# Mutating a nanobody against a Schlafen AlbA-2 domain protein

The target is a Schlafen AlbA-2 domain-containing protein from Algoriphagus.

Target sequence: MYSEKIIQEFVNKLIKEKEGKCLDFKQKITSKSKIAKTISALANTEGGYLVIGISDQKKIIGIDPDEEAFMIESANEEYCTPKASIYMEEVKFLDKVESENPVLIEKTILLVKIEKSILEKIYCKQPNGELKAFHRVNDKTLAY

Starting nanobody, numbered sequentially along the chain: EVQLVESGGGLVQAGGSLRLSCVASGISLNHLTLAWYRQPPGNERDWVATIFFDYTKSADSVKGRFTVSRDNAKNTLYLQMNSLEPEDTATYYCWDYHRDIWGQGTLVTVSS

Predicted starting complex, target first:
Amino acid sequence: MYSEKIIQEFVNKLIKEKEGKCLDFKQKITSKSKIAKTISALANTEGGYLVIGISDQKKIIGIDPDEEAFMIESANEEYCTPKASIYMEEVKFLDKVESENPVLIEKTILLVKIEKSILEKIYCKQPNGELKAFHRVNDKTLAY
Amino acid sequence: EVQLVESGGGLVQAGGSLRLSCVASGISLNHLTLAWYRQPPGNERDWVATIFFDYTKSADSVKGRFTVSRDNAKNTLYLQMNSLEPEDTATYYCWDYHRDIWGQGTLVTVSS
């Protein structure tokens, strides 16, 4: 109960911040190879947070936390070498659905903490078999 | 396999300080959402503080006096308790939010 509220408060603070070297928002994970680049970039820069289930307008839209966690774990396992150090928290919010009969529904987001990789860069496997490391420049994920 | 073990409790005079430890085995505390709770004699468990990643928050009743922290290298959660009052007398438990795992507790007695 109290711990859930504290986590919700933390996420609400992150949502008010701009994306940058240490923070990225996604509505949903659609490509393991693409999110692996974001994981690599965050880990290789300063670490940070990836928040999944947030629209471009900073609205909590919700996701299936098991599905998104599987995508993150698989992206790290299959595409990152070495694997990044990642931790995840499901965070639930109540949202009011606009309708003739407004109701509260539960929306879940996935908060992903990616630790800075200190000893070596995290590389991503490319389609041609090459390994590339990525980094954050402002809110963008770029190859070195 | 996963165990949480509290230590550092004891008898202390009002105004004194104690540091409680919660050592984990079978799991890394770095990614855990963890909390301290306390159970005064004859009462229910009360929330004391939570740590989640690098974020912390404490109950109003202990704000400014108690600090929760984590040492990842030692796989240990801490509760630093300062300016102790007789009302802080309780058994203190650490708790893993997701696994709903409690330690055995450590008794803190604050004498007036």
């Amino acid at each position: 109960m109290y711990s859930e509220k504290i986590i919700q408060e933390f996420v609400n603070k992150l949502i008010k911040e701009k994306e940058g070297k240490c923070l990225d928002f996604k509505q949903k994970i659609t490509s393991k190879s693409k999110i692996a680049k974001t994981i690599s970039a965050l880990a290789n820069t300063e670490g940070g947070y990836l928040v999944i289930g947030i629209s471009d307008q900073k609205k909590i839209i919700g996701i299936d936390p098991d599905e998104e966690a599987f995508m993150i774990e698989s992206a790290n396992e299959e595409y990152c070498t070495p694997k990044a150090s990642i931790y995840m928290e499901e965070v639930k919010f109540l949202d009011k659905v606009e309708s003739e009969n407004p109701v509260l529904i539960e929306k879940t987001i996935l908060l992903v903490k990616i630790e800075k990789s200190i000893l070596e860069k995290i590389y991503c496997k490319q389609p041609n078999g090459e390994l590339k490391a990525f980094h954050r420049v402002n809110d963008k994920t770029l190859a070195y | 396999e996963v165990q949480l073990v509290e230590s550092g409790g004891g008898l202390v005079q009002a105004g004194g300080s104690l540091r409680l430890s919660c050592v984990a085995s079978g799991i890394s505390l770095n990614h855990l959402t963890l909390a301290w709770y306390r159970q005064p004699p004859g009462n229910e468990r009360d929330w004391v503080a939570t740590i989640f990643f690098d974020y912390t928050k404490s109950a109003d009743s202990v704000k400014g006096r108690f600090t929760v922290s984590r040492d990842n290298a030692k796989n240990t959660l801490y509760l630093q308790m300062n300016s102790l009052e007789p009302e802080d007398t309780a058994t203190y438990y650490c708790w893993d939010y997701h696994r709903d795992i409690w330690g055995q507790g450590t008794l803190v007695t604050v004498s007036s």

All the structures and binding effects described here are computed, and none has been measured.

1. The first mutant is F52Y, in the nanobody's CDR2, where the phenylalanine rests against target residues I7 and F10. It ranks about level with the starting design, which remains the baseline. The tyrosine keeps those contacts, reaches target L111 and hydrogen-bonds to target E89. However, binder T33 loses its own hydrogen bond to E89, and binder D54 its salt bridge to target K113, so gains and losses may simply cancel.

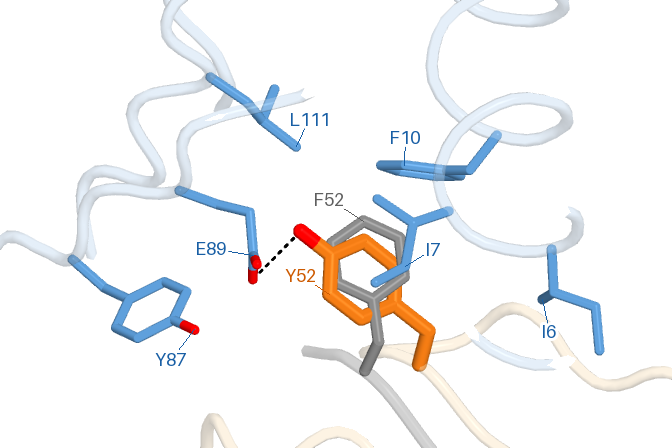
F52Y near target I7, F10, E89 and L111, with the old side chain in gray, the new one in orange and target residues in blue. Dashes in these pictures mark polar contacts in a single prediction; the text follows the consensus of the predictions, so the two can differ.

2. F52W puts tryptophan in place of the same phenylalanine, next to target I7 and F10. This mutant is far less likely to bind, by the model, and is dropped. No reliable bound structure emerges, but a plausible reading is that the double ring is too bulky for a space that accepts a single one.

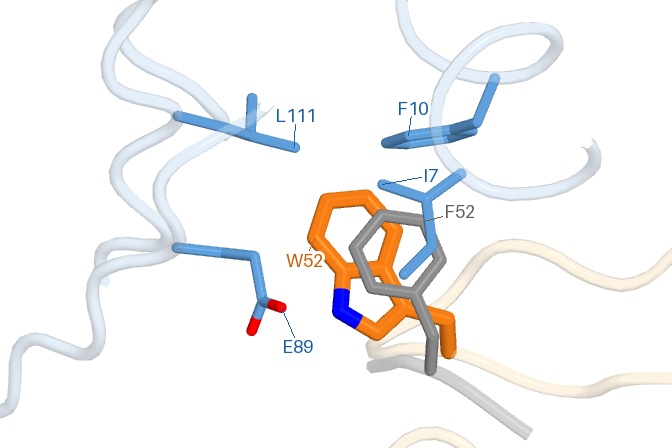
F52W with target I7, F10, E89 and L111.

3. In CDR1, T33V replaces the threonine that hydrogen-bonds to target E89. The mutation is predicted to strengthen binding, and it joins the baseline. Valine has nearly the same shape, with a methyl in place of the hydroxyl, and it settles against target I7, while binder Y55 gains a hydrogen bond to target E9. Hydrophobic contact with I7 seems to be worth more here than the original polar bond.

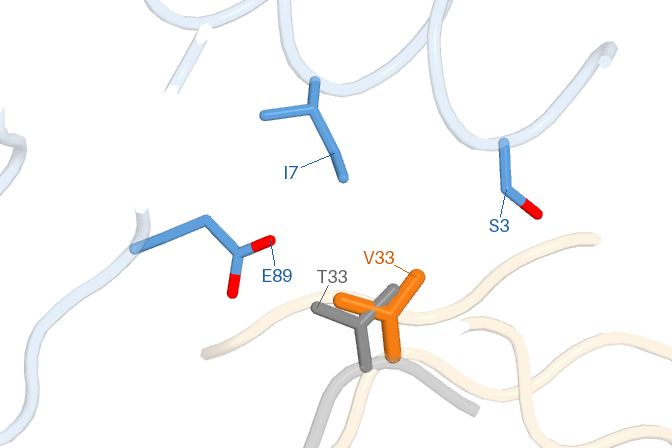
T33V with target S3, I7 and E89.

4. Next, V33K is paired with T50A. The valine touches target I7, while T50, in CDR2, lies against target S3 and I6 and hydrogen-bonds to S3. The pair ranks worse, so the baseline stands. The lysine keeps I7 and forms a salt bridge with target E89, but the alanine only grazes I6. Binder W47 also loses I6, and binder Y97 loses target E4 and I7. The salt bridge may not repay this looser grip on the target's N-terminal helix, though neither mutation is tested alone.

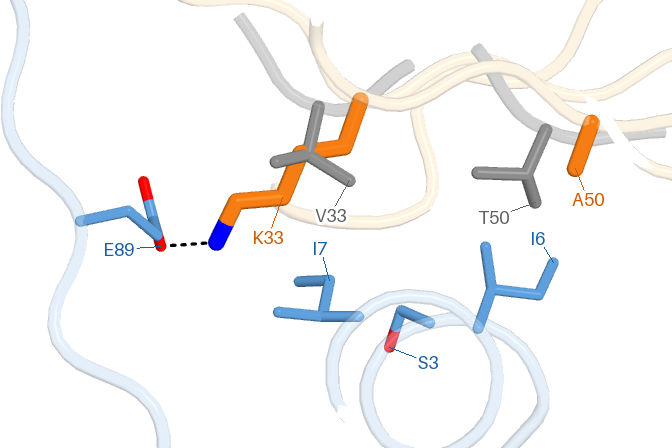
V33K and T50A with target S3, I6, I7 and E89.

5. Y97V changes a CDR3 tyrosine that spans target S3, E4 and I7. The model expects weaker binding, and the tyrosine stays. Valine reaches only S3, probably because it is too short to lie along the helix as the ring does. A new hydrogen bond from binder N30 to target Y87 does not appear to compensate.

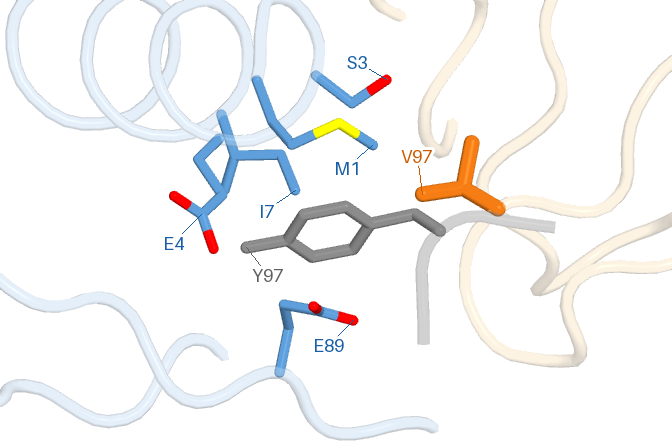
Y97V with target M1, S3, E4, I7 and E89.

6. F53N concerns the CDR2 phenylalanine that sits on target strand residues Y49, Y87, L111 and K113. The mutant ranks far below the baseline and is set aside. The model cannot place it with confidence. Aromatic rings, a leucine and the hydrocarbon stem of a lysine make a largely nonpolar surface, which a small polar amide would be expected to cover poorly.

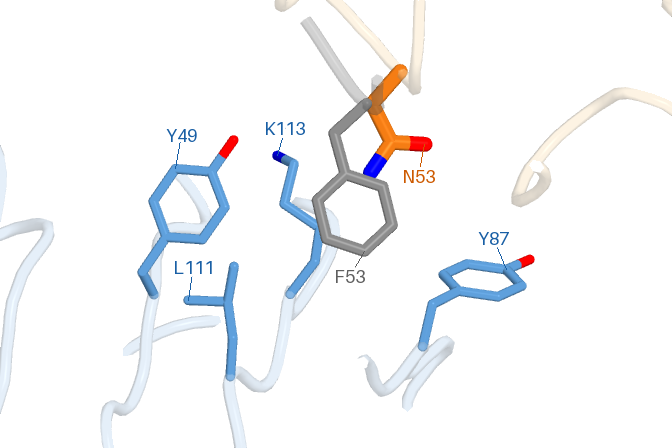
F53N laid onto the baseline pose, with target Y49, Y87, L111 and K113.

7. This mutant combines L32H and F52V. L32, in CDR1, has no stable contact with the target, while F52 now touches target I7, F10, E89 and L111. Binding is predicted to improve, and both mutations are carried forward. H32 makes no lasting contact either, and V52 keeps only I7, but its neighbors gain: binder F53 reaches target E89, D54 hydrogen-bonds to target Y49, and Y55 rests against target E9. A smaller residue at 52 may let the loop seat better, although an indirect effect of H32 cannot be excluded.

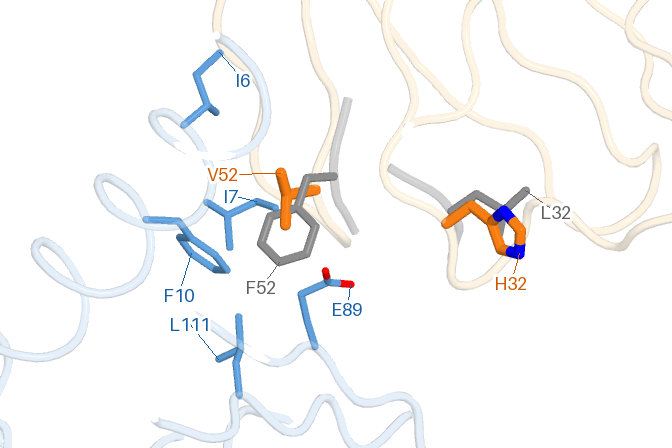
F52V and L32H with target I6, I7, F10, E89 and L111.

8. Y55P replaces a CDR2 tyrosine that lies along target I6, E9, F10 and K13 and hydrogen-bonds to E9. Predicted binding weakens sharply, leaving the baseline unchanged. The nanobody adopts a different pose, in which the proline makes only a backbone hydrogen bond to K13. Proline restricts the loop's shape, but losing the ring and its hydroxyl may be explanation enough.

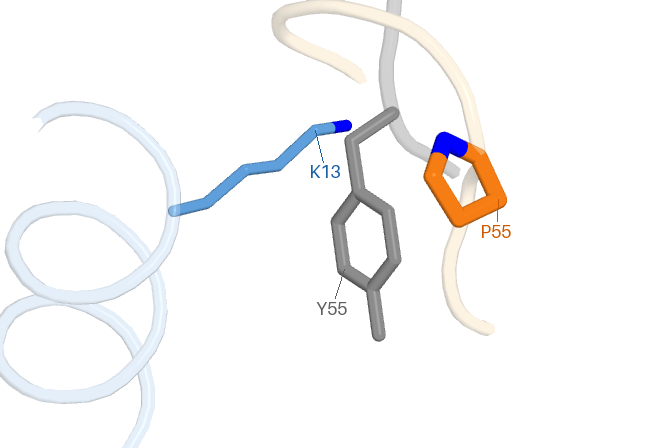
Y55P with target K13, the baseline binder laid onto the mutant's pose.

9. V52S and F53I alter adjacent residues, the first touching target I7 and the second target Y49, Y87, E89, L111 and K113. Together they rank much worse and are not kept. There is no dependable pose to inspect. Serine gives up hydrophobic character and isoleucine gives up a flat aromatic face, so either could be responsible.

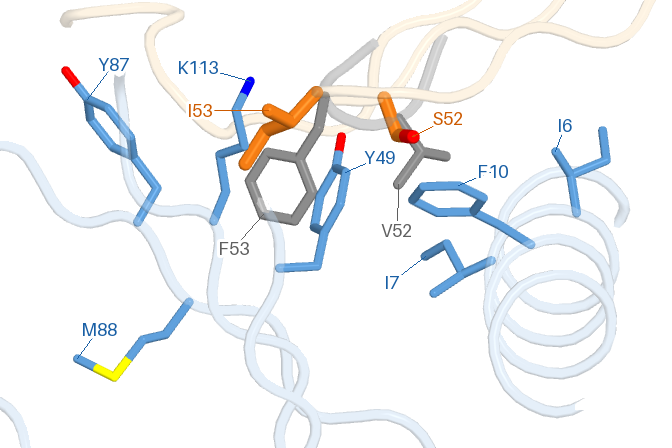
V52S and F53I laid onto the baseline pose, with target I6, I7, F10, Y49, Y87 and K113.

10. Y55T substitutes threonine for the tyrosine covering target I6, E9, F10 and K13. By the model, the mutant is much less likely to bind, so Y55 stays. No convincing complex is predicted. Threonine still offers a hydroxyl, but presumably holds it too close to the backbone to reach E9, and has little surface to lay on the helix.

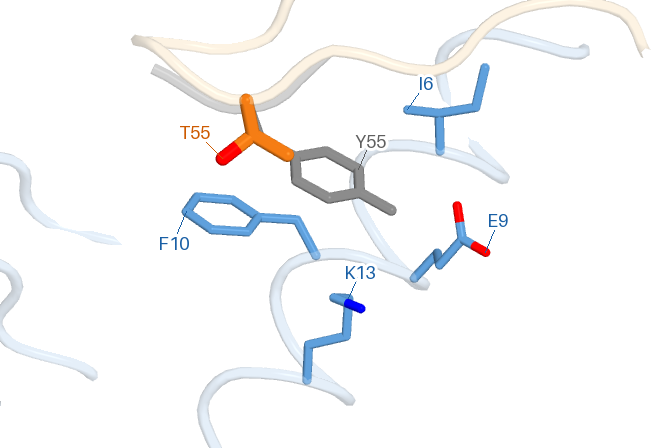
Y55T laid onto the baseline pose, with target I6, E9, F10 and K13.

11. F53L comes with W95T. F53 occupies the target's strand patch around Y49, Y87 and L111, whereas W95, in CDR3, just brushes target S3. The combination is predicted to weaken binding greatly and is discarded. Leucine touches only target F10 and Y49, and T95 has no consistent contact. Being hydrophobic may not be enough at 53, though removing the large tryptophan could also disturb the nanobody itself.

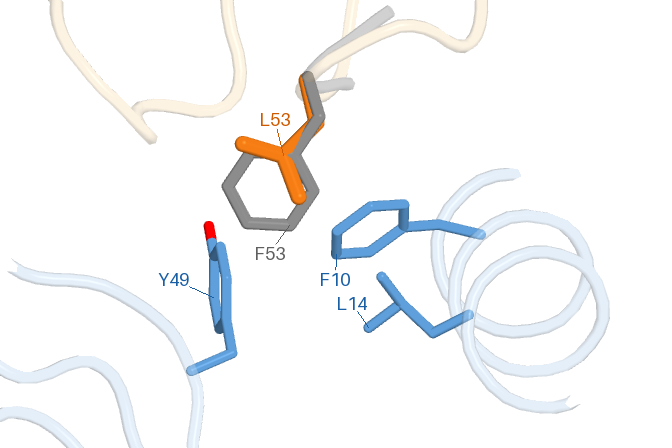
F53L with target F10, L14 and Y49, the baseline binder laid onto the mutant's pose.

12. With Y55V, a nonpolar side chain takes over from the tyrosine beside target I6, E9, F10 and K13. The mutant ranks far worse, and the baseline holds. Its position on the target is uncertain. Since valine and threonine fare alike, the likely problem is their lack of reach and ring surface, whatever their polarity.

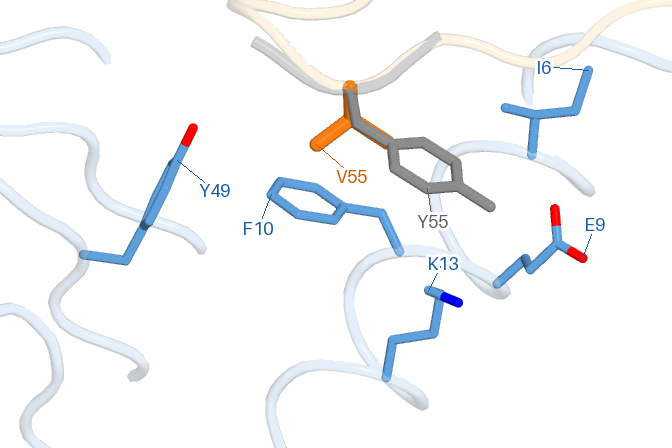
Y55V laid onto the baseline pose, with target I6, E9, F10, K13 and Y49.

13. V33I enlarges the residue touching target I7, and F53K puts a charge where phenylalanine meets the strand patch. The model predicts a steep loss of binding, so neither is retained. The nanobody shifts: K53 forms a salt bridge with target E17, and I33 only skims target I7 and Y49. CDR1 finds new contacts at target C22, K113 and K116, while binder H31 leaves target Y87 and T50 leaves target S3. The lysine is the likelier cause, given the earlier result with F53N, but I33 is not tested separately.

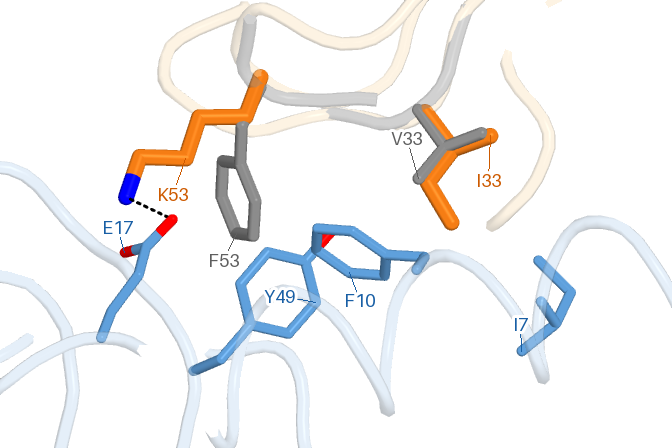
V33I and F53K with target I7, F10, E17 and Y49, the baseline binder laid onto the mutant's pose.

14. T50I and Y55S both face the target's N-terminal helix, where T50 contacts S3 and I6, and Y55 runs from I6 to K13. This mutant falls far behind the baseline and goes no further. It yields no trustworthy pose. Serine fits the pattern of small residues faring badly at 55, so little can be concluded about isoleucine at 50.

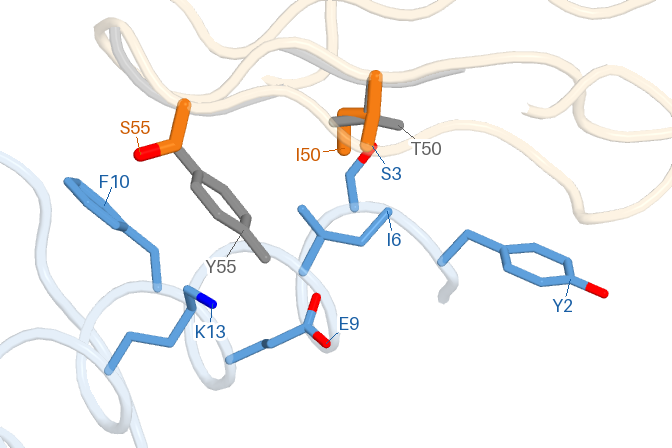
T50I and Y55S laid onto the baseline pose, with target S3, I6, E9, F10 and K13.

15. F53Y adds a hydroxyl to the ring on the strand patch, and Y97W enlarges the ring over target S3, E4 and I7. Modelled binding is much weaker, and both are rejected. Y53 keeps target Y49 and K113 but loses Y87, E89 and L111, while W97 loses E4. Binder W95 picks up target M1. The patch may have no room for a hydroxyl, though the tryptophan could share the blame.

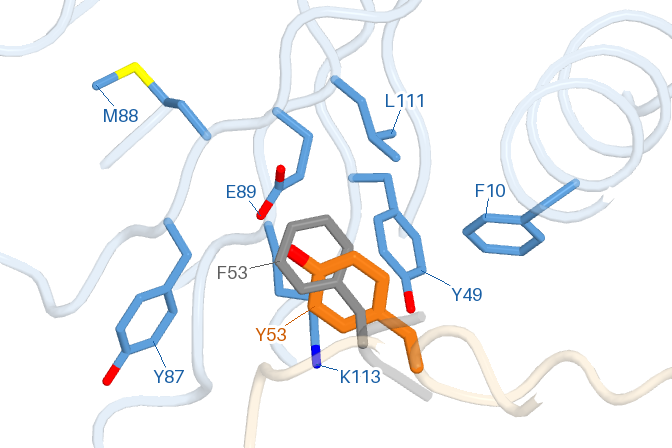
F53Y with target F10, Y49, Y87, E89, L111 and K113.

16. N30S is combined with W95F. N30, in CDR1, rests on target Y87 and hydrogen-bonds to it, while W95 makes only glancing contact with target S3. The mutant ranks better and becomes the baseline. S30 has no steady partner, F95 still just brushes S3, binder T50 loses S3, and Y55 packs less against target E9. These contacts do not explain the gain, and neither mutation can be credited alone.

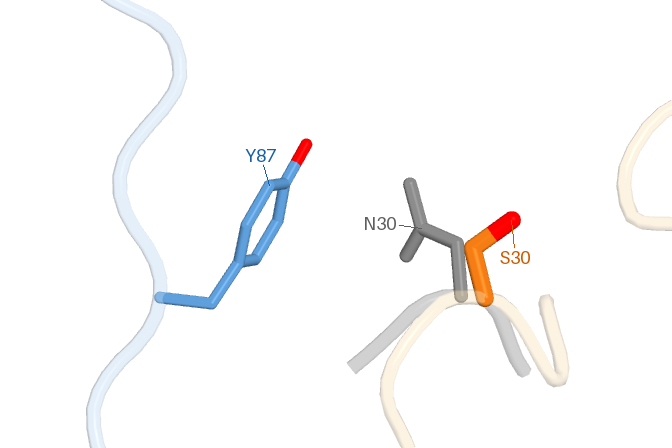
N30S with target Y87.

The best design overall carries N30S, L32H, T33V, F52V and W95F. It ranks far better than the start, and its predicted interface is confident.

Final sequence: EVQLVESGGGLVQAGGSLRLSCVASGISLSHHVLAWYRQPPGNERDWVATIVFDYTKSADSVKGRFTVSRDNAKNTLYLQMNSLEPEDTATYYCFDYHRDIWGQGTLVTVSS

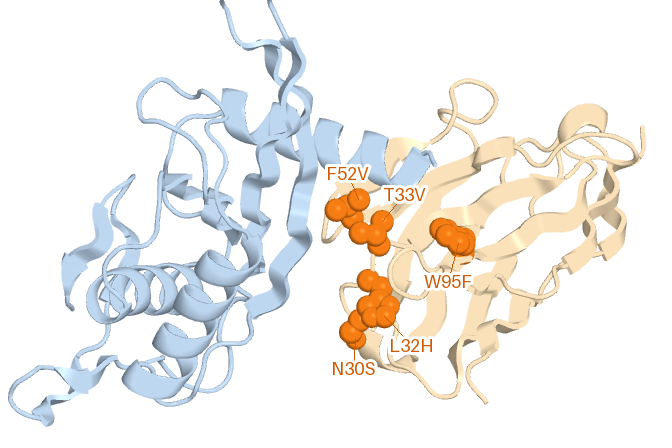
The final complex, with the target in pale blue, the binder in pale orange and the side chains that differ from the start as orange spheres.

The predictions favor a binder that holds both the target's N-terminal helix and the neighboring strands, with an aromatic anchor on each. Position 53 favors phenylalanine, on target Y49, Y87, E89, L111 and K113. Position 55 favors tyrosine, lying along target I6, F10 and K13 and hydrogen-bonding to E9. Every mutant that changes either ranks far worse, although many also carry a second mutation.

Around these anchors, the model favors compact hydrophobic residues against target I7: valine at 33 and, with less direct evidence, at 52. Tyrosine at 97 covers target S3, E4 and I7 and hydrogen-bonds to E4, while binder W47 and T50 cover target I6. The final design also has polar links from binder D54 to target Y49 and K113, K57 to E9, H98 to E89 and H31 to E115, though none of these binder residues is itself mutated.

The predictions argue against tryptophan at 52, small side chains at 55 or 97, and trading the ring at 53 for a polar residue. Mutants that gain a salt bridge while giving up nonpolar packing also rank worse.